The target is Mini-ribonuclease 3 from Bacillota, an RNA-cleaving enzyme, and the sequence shown may be just one domain of it.

Target: MERFLDIPCDPKELSPLTLAFVGDCVFELFVREKLVCDSNCSVNTLHGKAVQQVCCTAQAQDCKILQPILTEEEIAVLHRGRNAHTHHIPKNASVADYHAATGLEALFGYLYLQSRLPRLRELFQVLQNARENRGEV

The site is mostly helical, centred on the stretch from C63 to N83, with loop residues such as L70 and H85 alongside. The binder is a nanobody of 118 residues, numbered sequentially along the chain.

Starting design: QVKLEESGGGLVQAGGSLRLSCAASGSTSSLLLMGWFRQAPGKEREFVADILWSDGDTYYADSVKGRFTIYRDNYKNTVYLQMNSLKPEDTAVYYCNADDRVTFESYWGQGTQVTVSS

Predicted structure:
């Protein structure tokens, strides 16, 4: 199970913001694939459902759900991504949510660039199970 | 909760060295990362270095690689930043930071001033 491109890349040498740049797309692809395979909805409805899962508040909650099952390597990536925004220490939930979301995206980018698709599927499944338990799916 | 106390800042001539210390106290059994950020007046706070508490794996900003070394004390919840070959550009308030694996909290110290004169 490999990346889409066969280009040499060492994700350990990439900044957390660079990892999040890739991970934003990787996470959203998982969300969109799940949505279109699960339902026969209009595109407008699919957009709304996708936004609910990829917004900063949702991704911040996803960070908390994943933390107990992450390895130390993975949690370090998550925290370094959260801390990558260097302007201010967060003072409110929306700023903290934005920083946490960057951490989640950095983790997904990191694992994707390492060609660890089975791990990504495992983590995404945990998040989807949590959403079902909350009645959101 | 975790309390962080920085020390070791001061005034030093360019080319000189300083060692910063940061001691963590309180509920420290689940510390994950400890490290340093810095902020010069009127500039963004920037990452300097961190260390993964369990195995000592380190990560550095490009601007300090080869000059700064982060390490921890095996007997204390203390991290050190050895700063060598200091430049006027290194002048900033240096903040200790710690992240907790269990609480998902990030803790910050009050900062210690480092001033590098020409």

All structures and binding changes here are computed predictions, not measurements. Each candidate is made from, and compared with, the best design so far, called the reference.

## Candidate 1: F104D

The predicted verdict on F104D, in the binder's CDR3, is that binding holds about steady. F104 rests against target Q67, L78 and R82, with a backbone hydrogen bond to R82. Aspartate gives these up for a hydrogen bond to H79 and a salt bridge with R82, so polar contacts apparently compensate for lost packing. The starting design remains the reference.

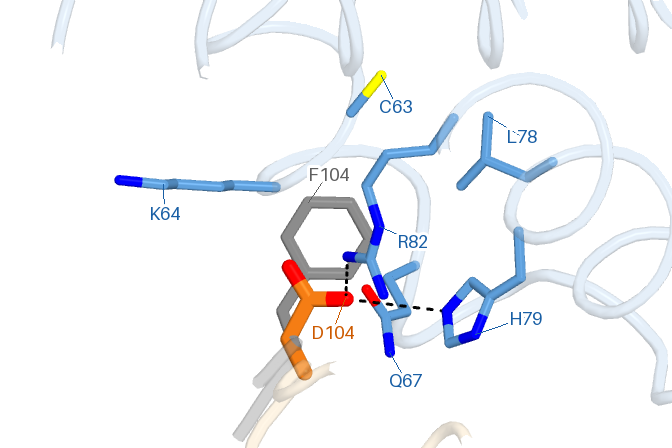
F104D beside target Q67, L78, H79 and R82, with the old side chain gray, the new one orange and target residues blue. The close-ups each come from a single predicted structure, whose polar contacts are dashed; some don't hold up in repeat predictions, and the text doesn't count them.

## Candidate 2: L32W and D57E

Following L32W in CDR1 and D57E in CDR2, the complex is predicted to be less stable. Binder L32 lies against target I75 and H79, while D57 only grazes R80. The candidate cannot be placed reliably. Tryptophan may be too bulky here, but the two effects are inseparable.

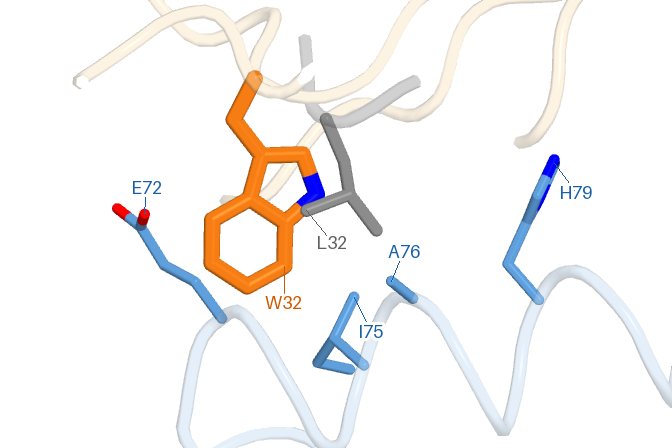
L32W near target E72, I75, A76 and H79.

## Candidate 3: L52F

It would seem that L52F in CDR2 leaves predicted affinity lower. The leucine makes only glancing contact with target E72 and A76, and the phenylalanine's position is uncertain, so the contacts do not explain the loss.

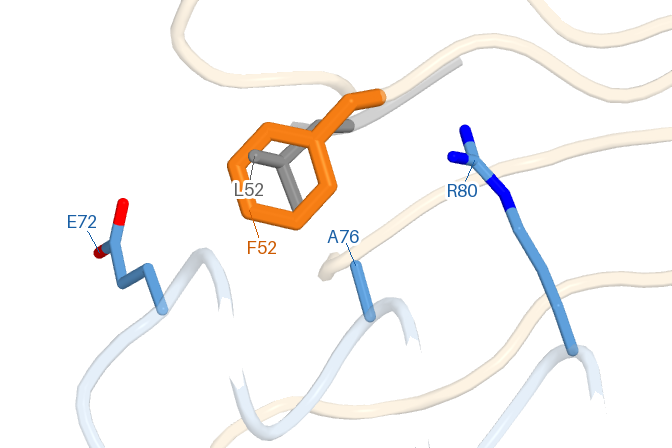
L52F near target E72, A76 and R80.

## Candidate 4: L33E and R101A

The model places L33E in CDR1, with R101A in CDR3, below the reference. Binder L33 sits against target A76 and H79, and R101 brushes Q67, E72 and I75. No dependable pose emerges. Charging a packed position could be costly, as could removing a positive charge near E72.

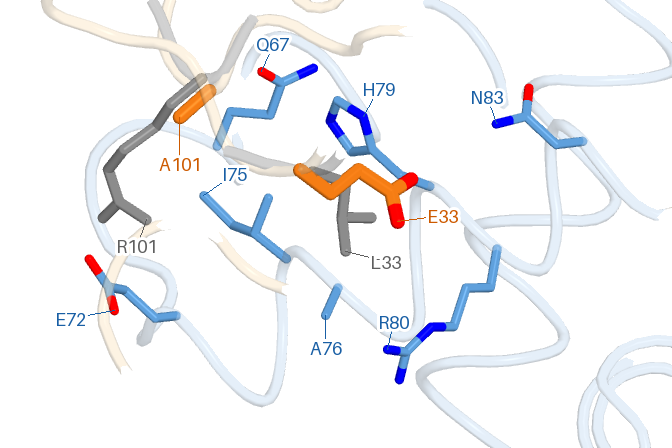
L33E and R101A, laid onto the earlier design's pose, near target Q67, E72, I75, A76 and H79.

## Candidate 5: D100Q and S106R

According to the prediction, D100Q and S106R in CDR3 make the binder worse at holding the target. D100 has no persistent contact, and S106 just reaches target R82 and N83. The new arrangement is unresolved, though an arginine beside R82 might be repelled.

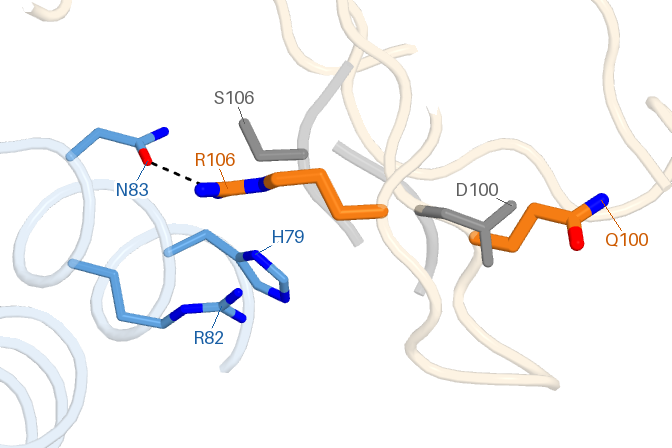
S106R and D100Q, with target H79, R82 and N83.

## Candidate 6: F104K

For F104K, the computed verdict is weaker binding. The ring that lies against target Q67, L78 and R82 is gone, and lysine has no well-defined placement. Unlike aspartate, it cannot compensate by pairing with R82, which plausibly explains the difference.

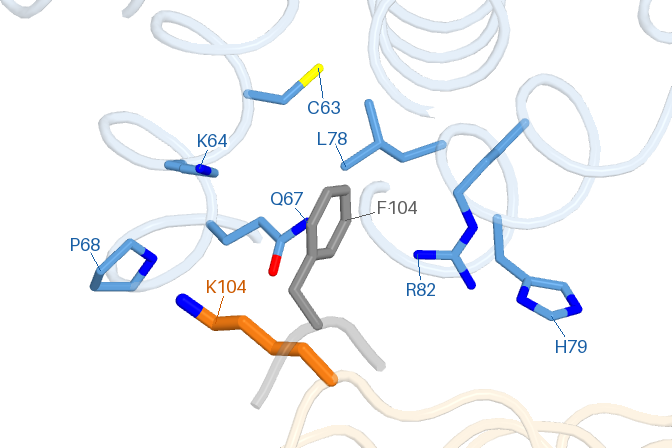
F104K among target K64, Q67, L78, H79 and R82.

## Candidate 7: L32M and L33T

With L32M and L33T, the modelled complex is less stable. These CDR1 leucines together cover target I75, A76 and H79. Methionine is more flexible and threonine smaller and more polar, so either might loosen that packing, but the pose is too uncertain to tell.

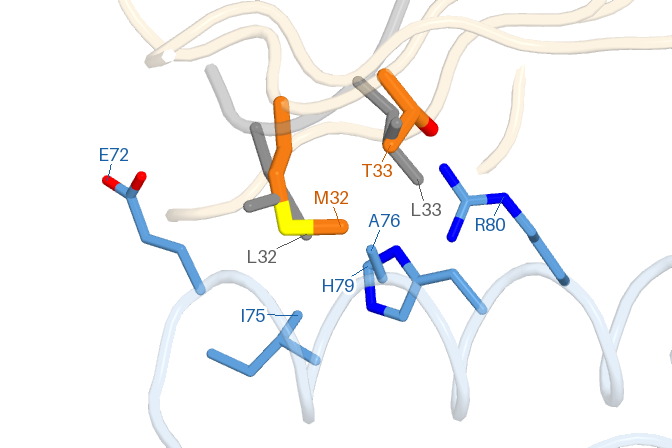
L32M and L33T near target I75, A76 and H79.

## Candidate 8: D99T

D99T in CDR3 appears to lower predicted affinity. Binder D99 both packs against and hydrogen-bonds to target H79, and forms a salt bridge with R82. The candidate has no reliable pose, but neutral threonine cannot keep the salt bridge, suggesting that the carboxylate matters.

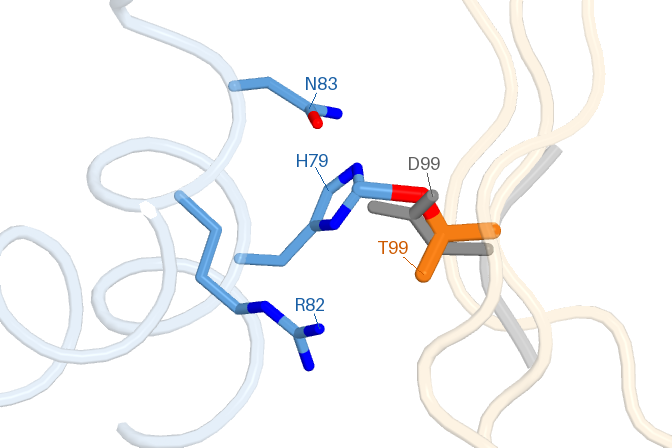
D99T beside target H79, R82 and N83.

## Candidate 9: D50T

The calculation puts D50T in CDR2 below the reference. Binder D50 lies against target R80 and pairs with its charge. Threonine's placement is unclear, but the likely lesson is similar: this arginine also favors an acidic partner.

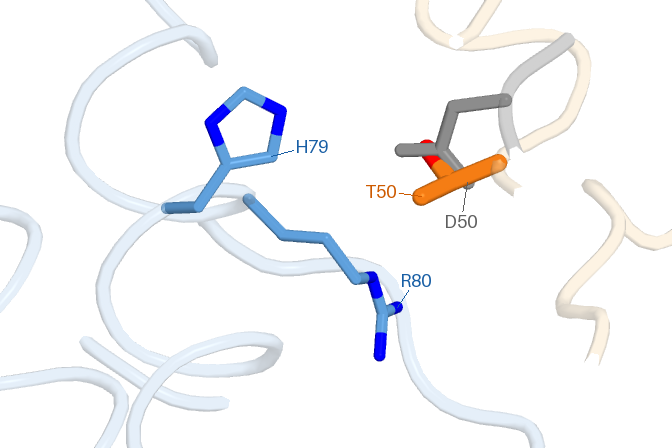
D50T beside target H79 and R80.

## Candidate 10: L33F and Y59Q

By the prediction, L33F with Y59Q leaves the binder about as good at holding the target. L33 contacts target A76 and H79, and Y59, in CDR2, leans on R80. Without a trustworthy pose, tolerance cannot be told from cancelling effects. The starting design is still the reference.

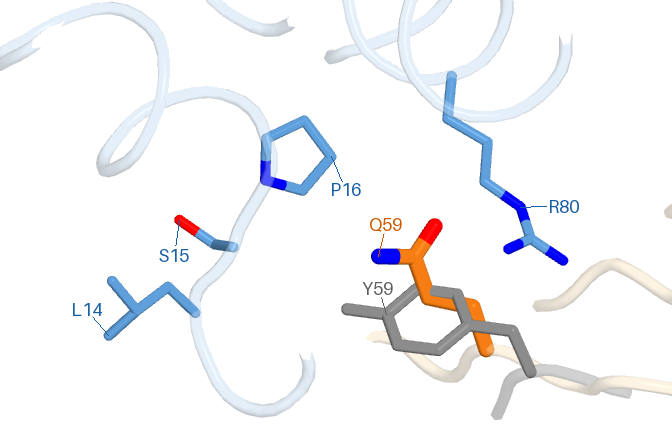
Y59Q near target L14, S15, P16 and R80.

## Candidate 11: Y59E and D99S

The prediction for Y59E with D99S is worsened binding. These replace the ring against target R80 and the carboxylate that engages H79 and R82. The new contacts are undetermined. Given D99T, the serine could account for the loss, so this says little about E59.

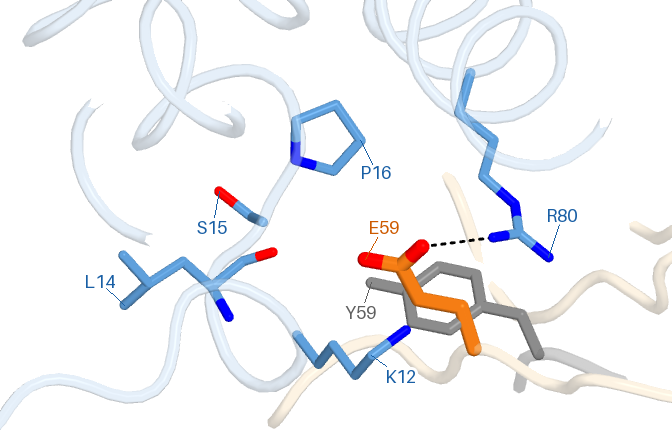
Y59E near target K12, P16 and R80.

## Candidate 12: L32I and N97F

Following L32I and N97F, the complex is predicted to be far more stable. Locally, little changes: I32 keeps leucine's contacts with target I75 and H79, and F97, in CDR3, only skims N83, as asparagine did.

Elsewhere, binder R45 gains a backbone-to-backbone hydrogen bond with target H87, L52 settles against A76, and D57 adds a backbone hydrogen bond to R80, while L33 leaves A76. The pair may help the binder seat itself better, though neither replacement can be credited alone. Both are carried forward in the new reference.

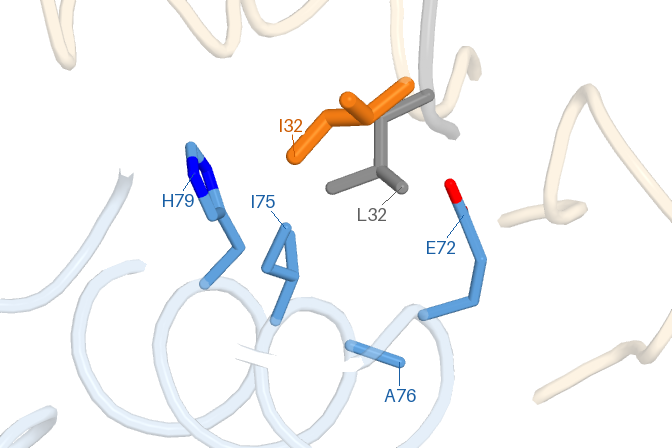
L32I beside target E72, I75, A76 and H79.

## Candidate 13: T103A and F104K

T103A with F104K would seem to leave predicted affinity far lower. Binder T103 merely brushes target K64 and Q67, but F104 in this reference nestles among C63, K64, Q67, L78, H79, R82 and A100. No convincing pose remains. Lysine, already unfavorable alone, is the likelier cause, since it brings positive charge between K64 and R82.

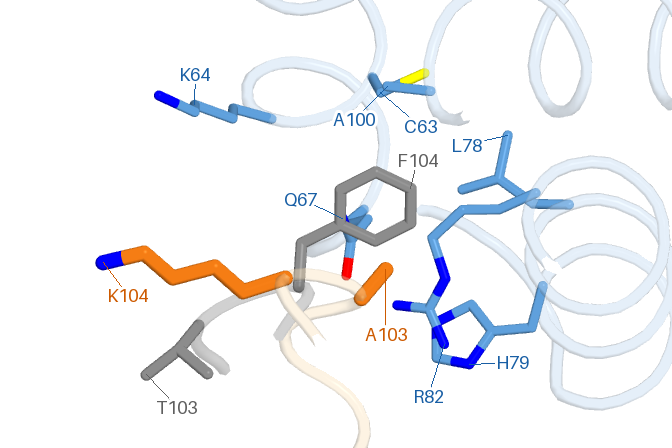
F104K and T103A, with target C63, K64, Q67, L78, R82 and A100.

## Candidate 14: D57K

In the model, D57K falls below the reference. Binder D57 holds target R80 through both a backbone hydrogen bond and a salt bridge, and lysine keeps only the former. L33 gains contact with H79 and F104 loses K64, but the charge reversal beside R80 is the simplest explanation.

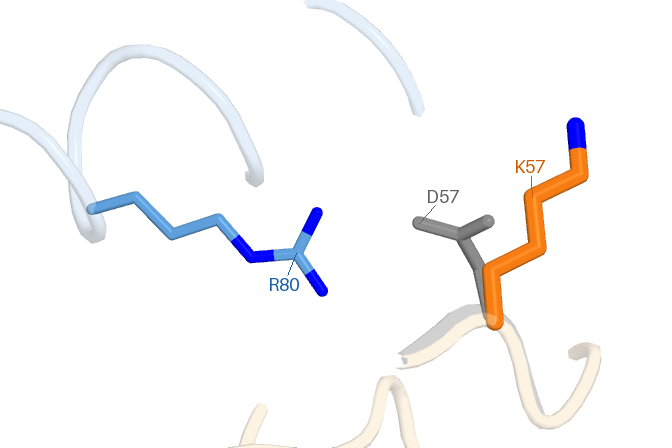
D57K beside target R80.

## Candidate 15: D57E and F104S

According to the prediction, D57E and F104S weaken the binder's hold. E57 preserves both interactions with target R80. S104 keeps the backbone hydrogen bond to R82 but packs only against K64, and binder R101 loses contact with I75. The vacated pocket probably explains the decline, since serine offers neither bulk nor a compensating charge.

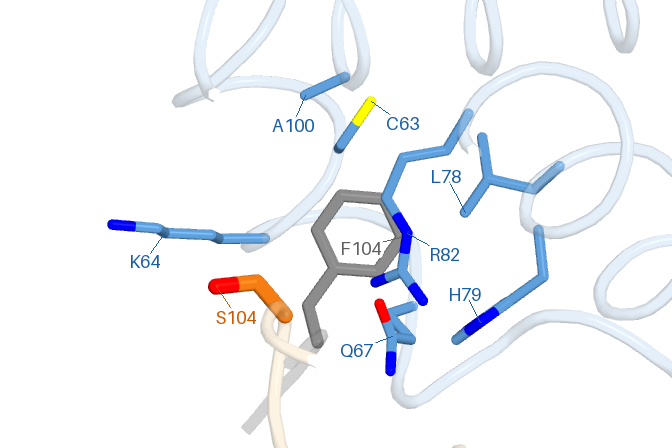
F104S among target C63, K64, Q67, L78, R82 and A100.

## Candidate 16: D100G and F104Y

The computed verdict on D100G with F104Y is much weaker binding. Binder D100 lightly touches target Q67 and H79, while F104 occupies its pocket. The candidate's pose is uncertain. Glycine might make CDR3 too mobile, or the tyrosine hydroxyl might not fit, and the two cannot be separated.

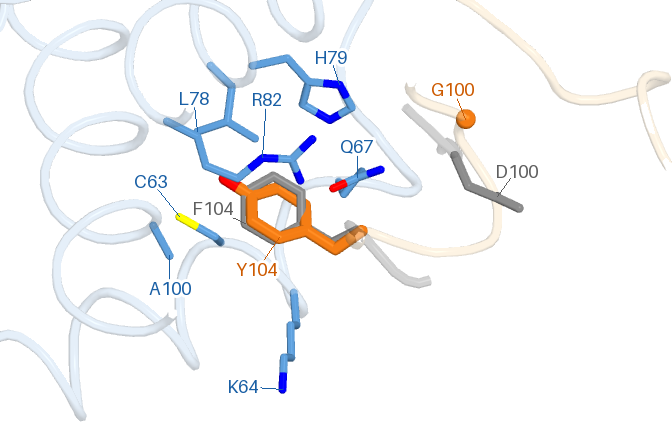
F104Y and D100G, with target C63, Q67, L78, H79, R82 and A100.

## Candidate 17: D100Y

Following D100Y, the complex is predicted to be more stable. Aspartate's faint contacts with target Q67 and H79 give way to a backbone hydrogen bond to Q67. Binder I32 shifts from H79 to E72, L33 meets H79, and framework F47 meets N83. Hydrogen bonds from binder R45 to H87 and from D99 to N83 are lost.

The ring itself shows no packing on the target, so it may act by adjusting the CDR3 conformation. D100Y joins the reference.

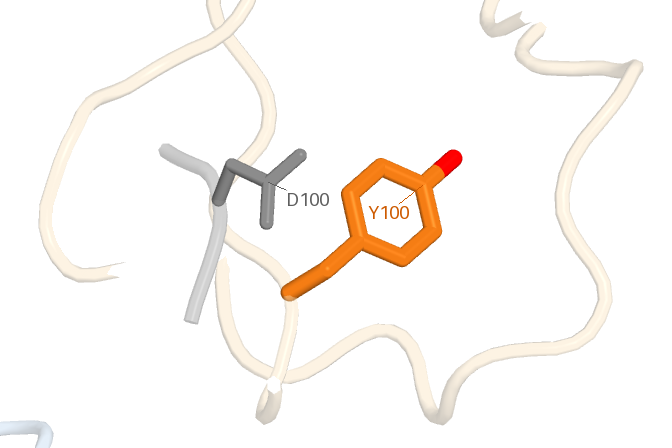
D100Y, with no target residue close enough to be drawn.

## Candidate 18: Y59E and V102Y

It would seem that Y59E and V102Y leave predicted affinity higher. Binder Y59 packs against target P16 and R80; glutamate lets go of P16 but stays on R80 and adds a salt bridge. In CDR3, V102 has no lasting contact, whereas tyrosine rests on P68, a common ring-on-proline arrangement. Binder L33 also moves from H79 to R80.

Either new interaction could contribute, and here E59 comes with D99 intact, unlike in candidate 11. Both replacements are kept.

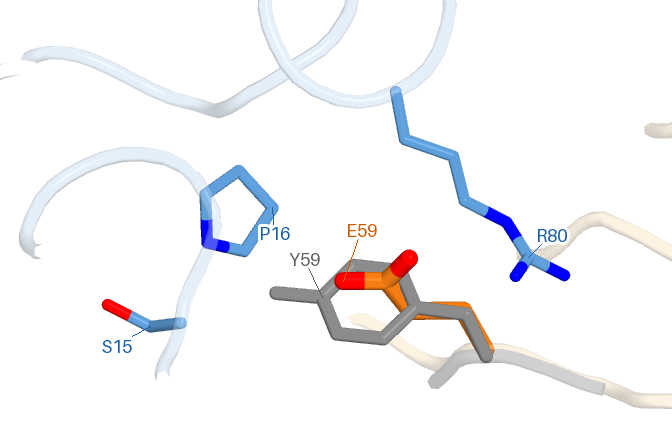
Y59E beside target S15, P16 and R80.

## The resulting design

Candidate 18 is the best overall, carrying L32I, Y59E, N97F, D100Y and V102Y. It is predicted to bind far better than the starting design, and its interface is modelled with confidence.

Final design: QVKLEESGGGLVQAGGSLRLSCAASGSTSSLILMGWFRQAPGKEREFVADILWSDGDTEYADSVKGRFTIYRDNYKNTVYLQMNSLKPEDTAVYYCFADYRYTFESYWGQGTQVTVSS

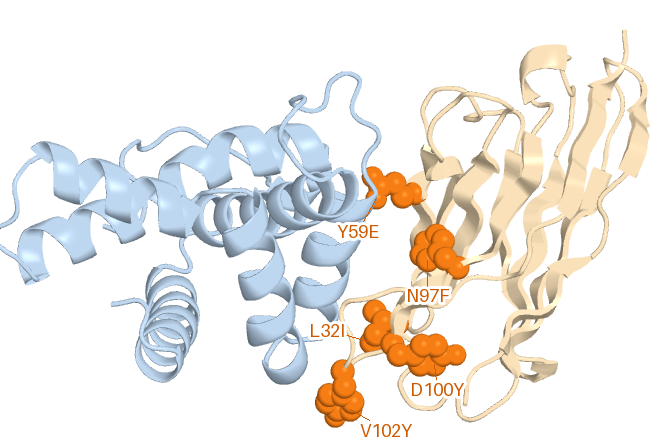
The whole final complex, with the target pale blue, the binder pale orange and side chains that differ from the start as orange spheres.

## What this target wants

The predictions favor acidic side chains facing two target arginines. R80 pairs with binder D50, D57 and E59, while R82 pairs with D99, which also engages H79. At the edge, binder E105 pairs with target K64, and S106 hydrogen-bonds to R82.

They also favor phenylalanine at binder 104, in the pocket around target L78, although aspartate does about as well in the starting design. Aliphatic residues at binder 32 and 33 cover I75 and R80, framework F37 and F47 meet N83, and Y102 covers P68. Tyrosine at 100 is favored in its own right, whereas I32 with F97, and E59 with Y102, are supported only as pairs.

The predictions argue against neutralizing binder D50 or D99, putting lysine at 57 or 104, and enlarging L52 to phenylalanine. Serine or tyrosine at 104 and tryptophan at 32 are also suspect, though each appears only alongside another replacement.